Scientist: The target is the ribosomal-protein-alanine N-acetyltransferase of Chamaesiphon: MGLDVTVNSISVEEIDSIVILDRLCFGGLWSIDSYRRELTNENSHFIGVSIDKTFAPDTAGIIGFGCFWAILDEAHITLLGIHPQYQRQGLGQLLLSALIDKARSIEMARATLEVRDSNHGAIQLYEKNGFQTVGRRKKYYQDTGEDGIIMWRGGLQDPNFRHIVV

The starting binder is a nanobody: DVQLVESGGGLVQPGGSLRLSCAASGFTFDIIIMGWFRQAPGKEREFIGAIYWTFGETWYAYSEKGRFTISRDNSKNTLYLQMNSLRPEDTAVYYCAAWVRPGRENYLKKYWGQGTLVTVSS

Predicted starting complex, target first:
């Protein structure tokens, strides 16, 4: 299938699609009221990945999204998820790159995130993109009792910046 | 909601030291980052430094290296700023700020304190 993929900022008008994706990707991590507040917050930045809506009508074509909080000069990535039926097609890399490009455009110096220690695929994606483990929080994820891995990447404004470091 | 109260400001002679405190109180919340800012008369508010609350890593504006030290006390939800070798140009209102996740709602909220005046003069 030759799918044309687009990457765009997400607005509050797309909130119903985002709530569905949250259910599919994360099991319903944030409430609709939380998404409404974050989608209208000047320091929260949402990026979506879309295809022709006929292939994903339940989410109006949106098949992945991510978000970061801009705190001082640090982009704190809070969400990054791809619709289960579209995973393992390079869309996670595309979405991460788009989030970092947005962070760079608003002069962020570094990015950080937390990830489940069992999520080896996401950790590998982040490492490929220059993130390094800087800490571990025991039992950080209360639903599973899993440790959280804290990862960090600096140099977002370096003149020789590259997304993929390996 | 969350309240931030700075204290420890006052009049000090050049070369002196002050320790500022910022106590966070209110409803249940998770602190993500806290930081110190200042605003001198006629100037824009400027960043001094901040701390990532969870693991205690601090960072500072380039211009503030060596004289100011940020620390925290997790048990009291209190941020500190130790200021040494104070100069008249350090005269400003000092503000703390906190980025928190209040309660069960997974959204980011920023709070500012009311400020505490530091005057450095002979």
């Amino acid at each position: 299938m030759g799918l044309d993929v687009t990457v765009n900022s997400i607005s509050v008008e797309e909130i119903d699609s985002i709530v569905i994706l949250d259910r599919l990707c994360f099991g319903g991590l944030w409430s609709i009221d939380s998404y409404r507040r974050e989608l209208t917050n000047e320091n929260s930045h949402f990026i979506g990945v879309s295809i022709d809506k006929t292939f994903a009508p339940d989410t109006a074509g949106i098949i992945g999204f991510g978000c970061f909080w801009a705190i001082l000069d640090e982009a704190h990535i809070t969400l990054l998820g791809i619709h289960p039926q579209y995973q393992r097609q390079g869309l996670g890399q595309l979405l991460l790159s788009a989030l970092i490009d947005k962070a760079r455009s608003i002069e962020m110096a570094r990015a950080t995130l937390e990830v489940r220690d069992s999520n080896h695929g996401a950790i590998q994606l982040y490492e490929k993109n220059g993130f390094q483990t800087v800490g571990r929080r025991k039992k950080y994820y209360q639903d599973t009792g899993e440790d959280g891995i804290i990862m960090w990447r600096g140099g977002l404004q370096d003149p020789n910046f590259r997304h993929i470091v390996v | 909601d969350v309240q931030l109260v700075e204290s420890g400001g006052g009049l000090v002679q050049p070369g002196g030291s002050l320790r500022l405190s910022c106590a966070a109180s209110g409803f249940t919340f998770d602190i993500i980052i806290m930081g110190w800012f200042r605003q001198a008369p006629g100037k824009e508010r400027e960043f001094i430094g901040a701390i990532y609350w969870t693991f205690g890593e601090t960072w500072y504006a380039y211009s503030e290296k060596g004289r100011f030290t940020i620390s925290r006390d997790n048990s009291k939800n209190t941020l500190y700023l130790q200021m040494n070798s104070l100069r008249p140009e350090d005269t400003a209102v000092y503000y703390c700020a906190a980025w928190v996740r209040p309660g069960r709602e997974n959204y980011l909220k920023k709070y500012w304190g009311q400020g505490t005046l530091v005057t450095v003069s002979s």

What is the site like?

Colleague: It spans target strands with hydrophobic W69, I71, I150 and W152 among charged E74, E114 and R137, plus loops bearing W30, L72 and Y140 and a helix bearing S34 and E38. Numbering runs sequentially along each chain, not by an antibody scheme. All structures and binding effects here are computed, not measured.

Scientist: What does I33L+N106S do to the nanobody?

Colleague: The starting design has no reliable placement on the target, so I33 in CDR1 and N106 in CDR3 have no assignable contacts. The variant is predicted to bind worse. It cannot be placed either, leaving the cause unclear.

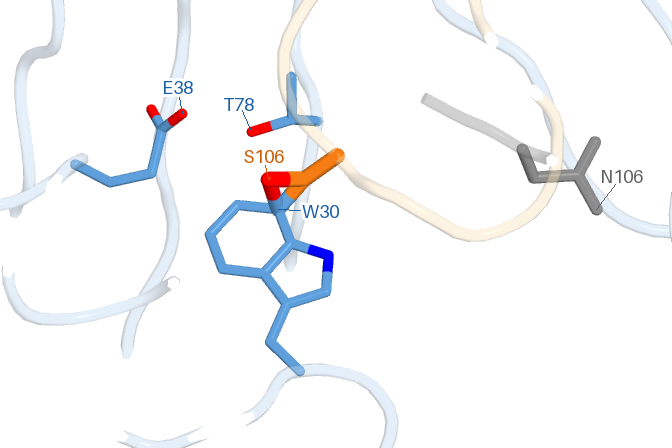
N106S near target W30, E38 and T78, with the old binder overlaid on the new pose, the old side chain gray, the new orange and target residues blue. Here and below, any dashes link polar atoms that lie close in one sampled model; the discussion ignores those that don't recur across predictions.

Scientist: And R101F+E105Q, both in CDR3?

Colleague: Neither original residue has known partners. Removing their charges is predicted to be deleterious. No trustworthy pose emerges to explain why.

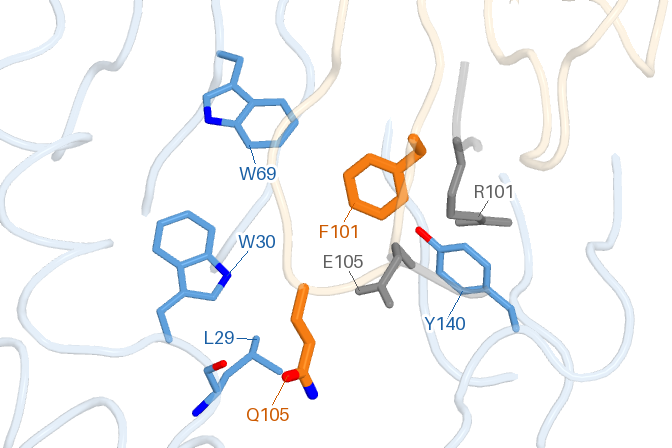
R101F+E105Q near target L29, W30, W69 and Y140, with the old binder overlaid on the new pose.

Scientist: What about I33R+R101W?

Colleague: This puts a charge in CDR1 and an aromatic ring in CDR3, again without known contacts. It is predicted to impair binding, and the placement stays uncertain.

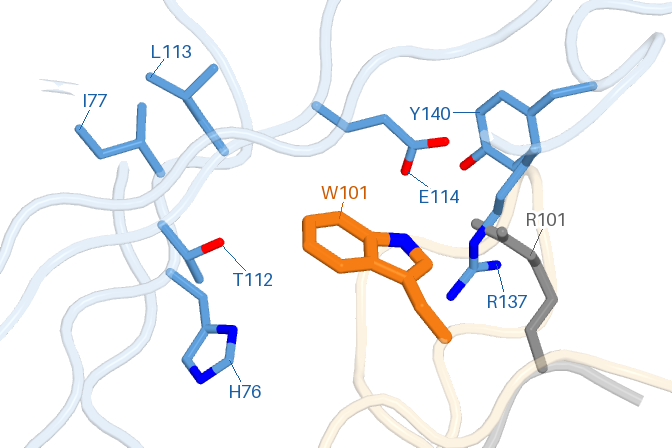
R101W near target H76, E114, R137 and Y140, with the old binder overlaid on the new pose.

Scientist: How does Y52W+R101G+Y107L+L108T fare?

Colleague: Y52 is in CDR2 and the rest in CDR3, all with undefined partners. The variant is predicted to bind worse, with no dependable interface to interpret. The starting sequence remains the working design.

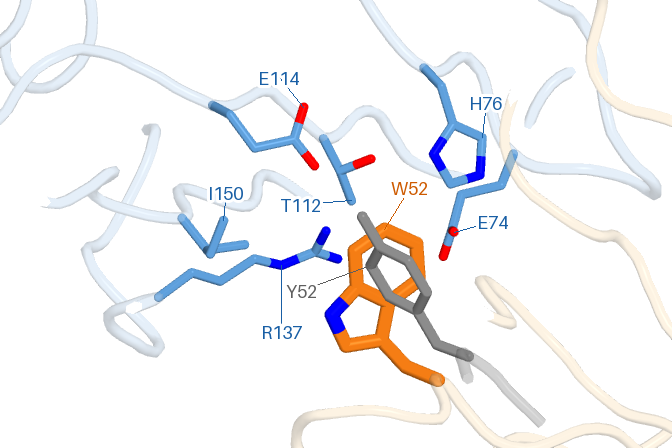
Y52W near target E74, H76, T112 and I150.

Scientist: What happens with I32L+T54D+N106G+K109A?

Colleague: These span all three CDRs, whose contacts are so far unresolved. The combination is predicted to improve binding and becomes the working design. A defined pose appears: L32 rests against target W69 and H76, while D54 meets target I150 and forms a salt bridge with R137, despite the like-charged E114 nearby. G106 grazes target W30, and A109 has no lasting contact. The packing and salt bridge plausibly anchor the binder, though no edit is isolated.

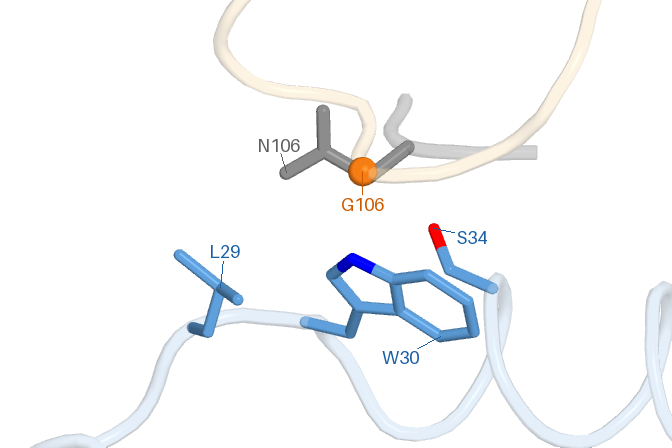
N106G near target L29, W30 and S34.

Scientist: From there, what does I33H+Y107K do?

Colleague: I33 lies against target I71, and Y107 against target R37. The pair is predicted to be strongly deleterious, and the pose becomes unreliable. Histidine may suit the hydrophobic contact poorly, and lysine may be repelled by the arginine.

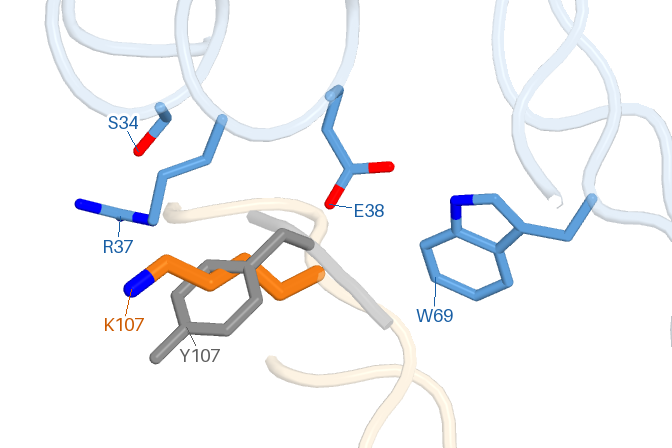
Y107K near target S34, R37, E38 and W69.

Scientist: And D54Q+Y107M?

Colleague: D54 pairs with target R137 and touches I150, while Y107 contacts target R37. This is predicted to be neutral, so the working design stays. Q54 keeps the I150 contact without the salt bridge, and M107 reaches target W30, S34 and E38. Either the changes offset each other or neither old side chain contributes much.

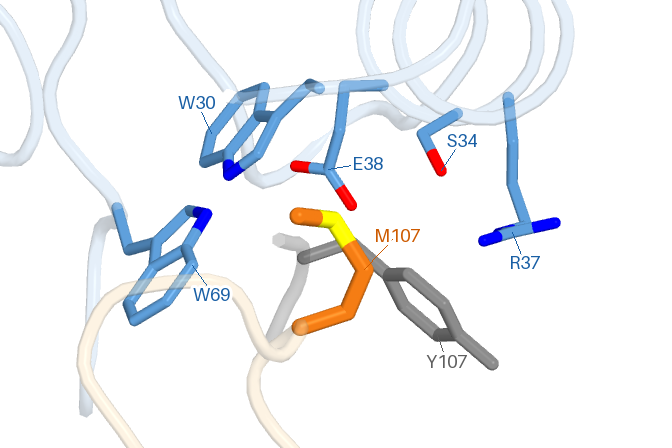
Y107M near target W30, S34, R37 and E38.

Scientist: What about R104L+Y107G?

Colleague: In CDR3, R104 has no consistent partner, and Y107 leans on target R37. The variant is predicted to bind far better, and both edits carry forward. L104 nestles against target L29, Y140 and Y141, with a backbone hydrogen bond to W30. G107 makes a backbone hydrogen bond to target E38. Leucine probably suits that nonpolar, aromatic patch, while glycine may let the loop approach the helix.

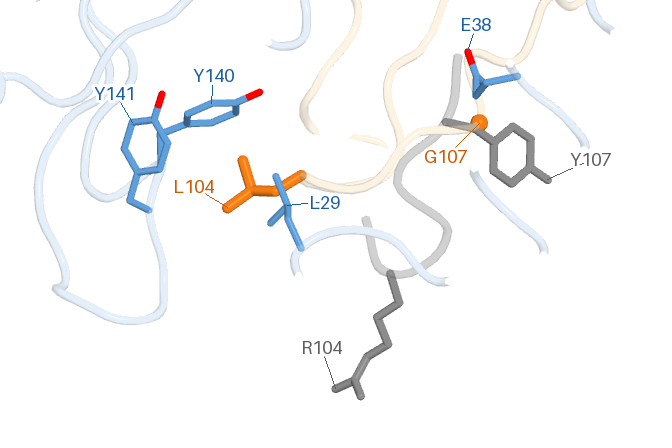
R104L+Y107G near target L29, E38, Y140 and Y141, with the old binder overlaid on the new pose.

Scientist: How does I31Q+I33M+Y52N+W99M compare?

Colleague: I31 only brushes target R137, I33 contacts target I71 and E74, and W99 in CDR3 covers target I71 and L72. Y52 lies against target E74, R110, T112 and W152, hydrogen bonding to that tryptophan. These edits are predicted to impair binding severely. No reliable pose remains, perhaps because several packing surfaces change at once.

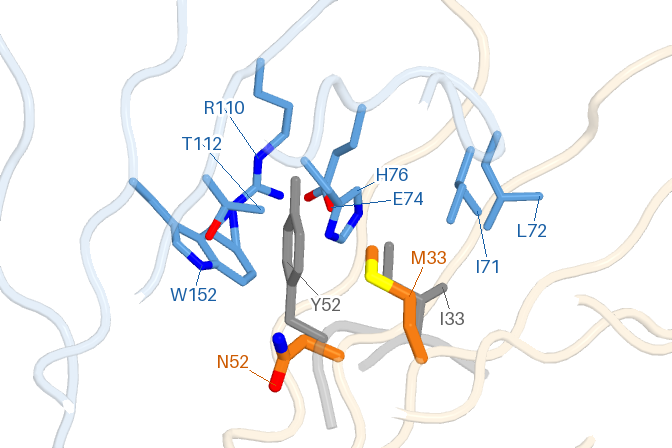
I33M+Y52N near target I71, E74, R110, T112 and W152.

Scientist: What does D30Y+Y52Q do?

Colleague: D30 in CDR1 touches target Y140, and Y52 has the contacts just described. The pair is predicted to be highly beneficial and joins the working design. Y30 lies against target R137 and Y140, while Q52 touches only target E74 and hydrogen bonds to it. Elsewhere, binder F29 gains contact with target Y140, and binder E57 with target W152. A ring beside arginine and an amide beside glutamate are both plausible gains, but their shares cannot be separated.

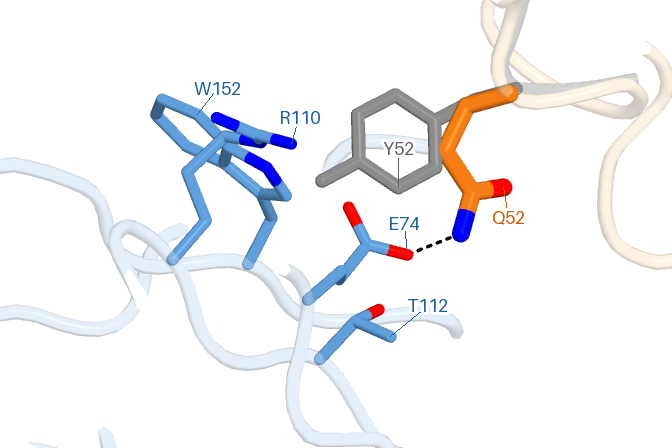
Y52Q near target E74, R110, T112 and W152.

Scientist: And E57Y+W99E?

Colleague: E57 in CDR2 rests on target W152, and W99 on target I71 and L72. This variant is predicted to bind much worse and cannot be placed with confidence. A carboxylate against two hydrophobic side chains is a likely cost, though the tyrosine may also interfere.

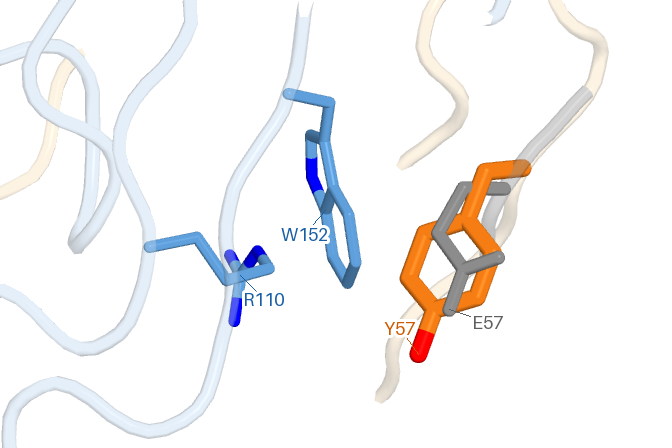
E57Y near target R110 and W152, with the variant overlaid on the earlier design's pose.

Scientist: What about W99Y+L108M?

Colleague: W99 covers target I71 and L72, and L108 meets target W69 and I71. The edits are predicted to impair binding greatly. Both new residues keep those partners, but binder F29 loses target Y140, binder F55 loses target I150, and Q52 loses its hydrogen bond. Altered side-chain shapes may shift the binder enough to disturb other loops.

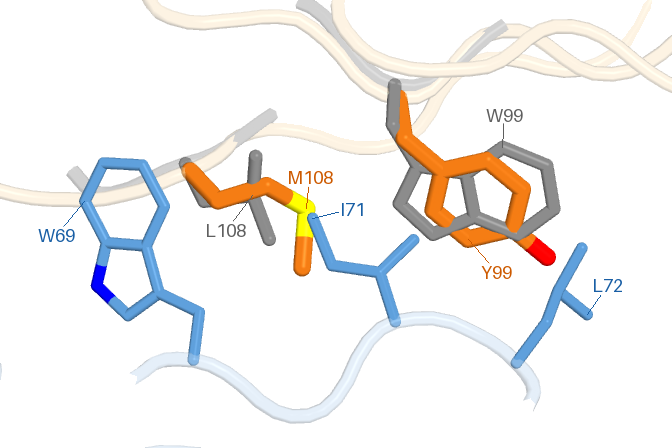
W99Y+L108M near target W69, I71 and L72.

Scientist: How does L32I+Q52F+L104R+E105D fare?

Colleague: L32 contacts target W69 and H76, and Q52 hydrogen bonds to target E74. L104 engages target W30, Y140 and Y141, while E105 touches target W30 and hydrogen bonds to S34. The set is predicted to be strongly deleterious. On the target, I32 keeps only H76, F52 meets E74, T112 and I150 without a hydrogen bond, R104 moves to Q142, and D105 merely skims L29, W30 and S31. Binder I31 gains a backbone hydrogen bond to target R137, but binder F29, E57 and G107 lose their contacts. The cost seems spread across the interface.

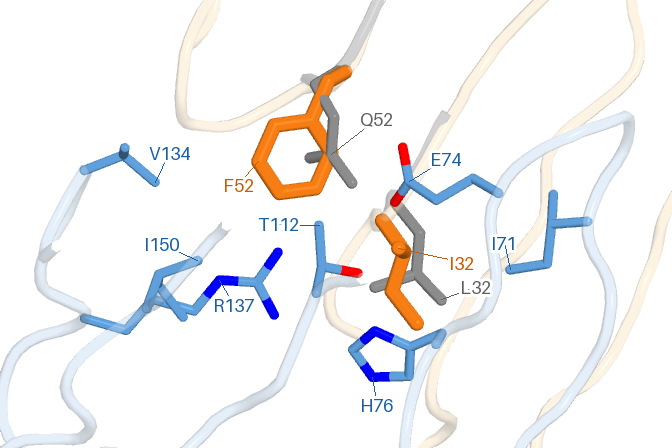
L32I+Q52F near target E74, H76, T112 and I150.

Scientist: What happens with I31K+L32Q?

Colleague: I31 grazes target R137, and L32 sits against target W69 and H76. The variant is predicted to bind far worse. K31 brushes the same arginine, Q32 only skims target H76, E114 and R137, and Q52 loses its hydrogen bond. Lost hydrophobic packing is a likely cause, possibly with repulsion between lysine and arginine.

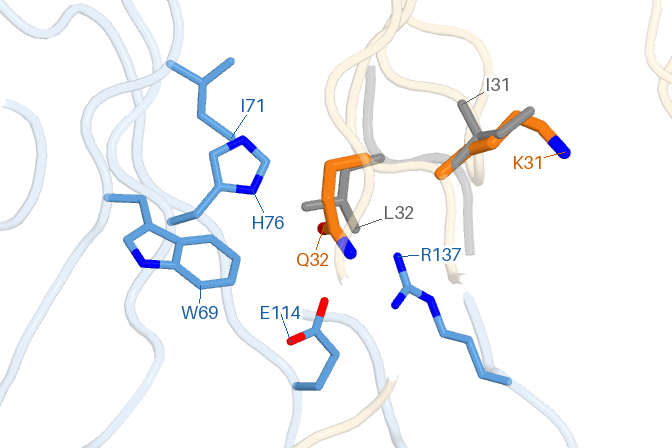
I31K+L32Q near target W69, H76, E114 and R137.

Scientist: And L32I+Q52F alone?

Colleague: Again, L32 starts against target W69 and H76, and Q52 bonded to target E74. The pair is predicted to impair binding sharply. I32 touches target W69, I71 and H76, and F52 touches target E74, T112 and W152. Binder I31 gains a backbone hydrogen bond to target R137 and binder W59 gains packing against target D73, but binder F29 and R101 lose interactions with target Y140, and F55 with target I150. Phenylalanine cannot replace the amide's hydrogen bond, and isoleucine's branching may shift CDR1. Either could be responsible.

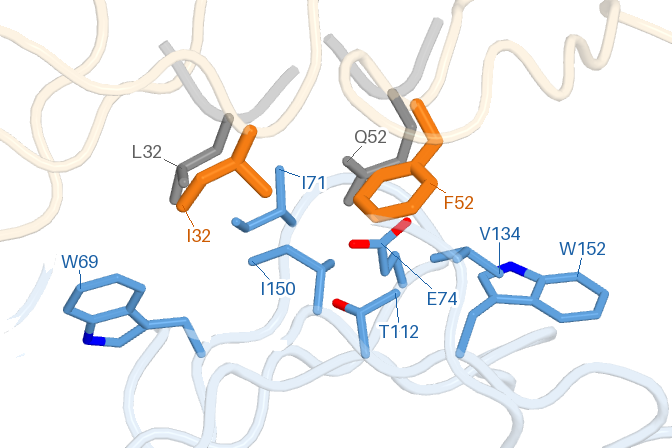
L32I+Q52F near target W69, I71, E74, T112 and W152.

Scientist: Which design comes out best overall?

Colleague: The one carrying D30Y+I32L+Y52Q+T54D+R104L+N106G+Y107G+K109A, which has a confidently modelled interface and is predicted to bind far better than the start: DVQLVESGGGLVQPGGSLRLSCAASGFTFYILIMGWFRQAPGKEREFIGAIQWDFGETWYAYSEKGRFTISRDNSKNTLYLQMNSLRPEDTAVYYCAAWVRPGLEGGLAKYWGQGTLVTVSS

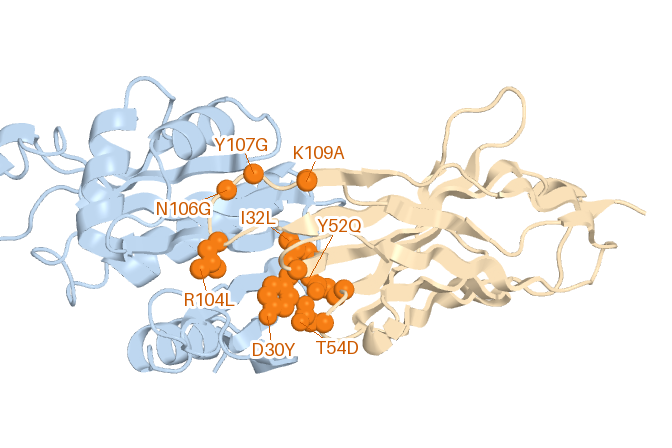
The final complex, with the target pale blue, the binder pale orange and side chains that differ from the start as orange spheres.

Scientist: So what does this target want from a binder?

Colleague: The predictions favor hydrophobic cover over target W69, I71 and L72, supplied by binder L32, I33, W99, L108 and framework F47. They also favor aromatic F29 and Y30 and aliphatic L104 around target Y140, and F55 against target V134, I150 and W152.

Polar partners complete the modelled interface. Binder Q52 offers an amide to target E74, W59 hydrogen bonds to target D73, R101 pairs with target E114, and E105 and the small G107 hydrogen bond to the target helix. D54 pairs with target R137, although one variant loses that bridge at no net predicted cost.

The predictions disfavor polar or charged replacements at binder positions 32, 33 and 99, and swapping the amide at 52 for phenylalanine. Even conservative edits in the hydrophobic patch deserve caution. Because every variant combines edits, these preferences for individual positions remain inferences.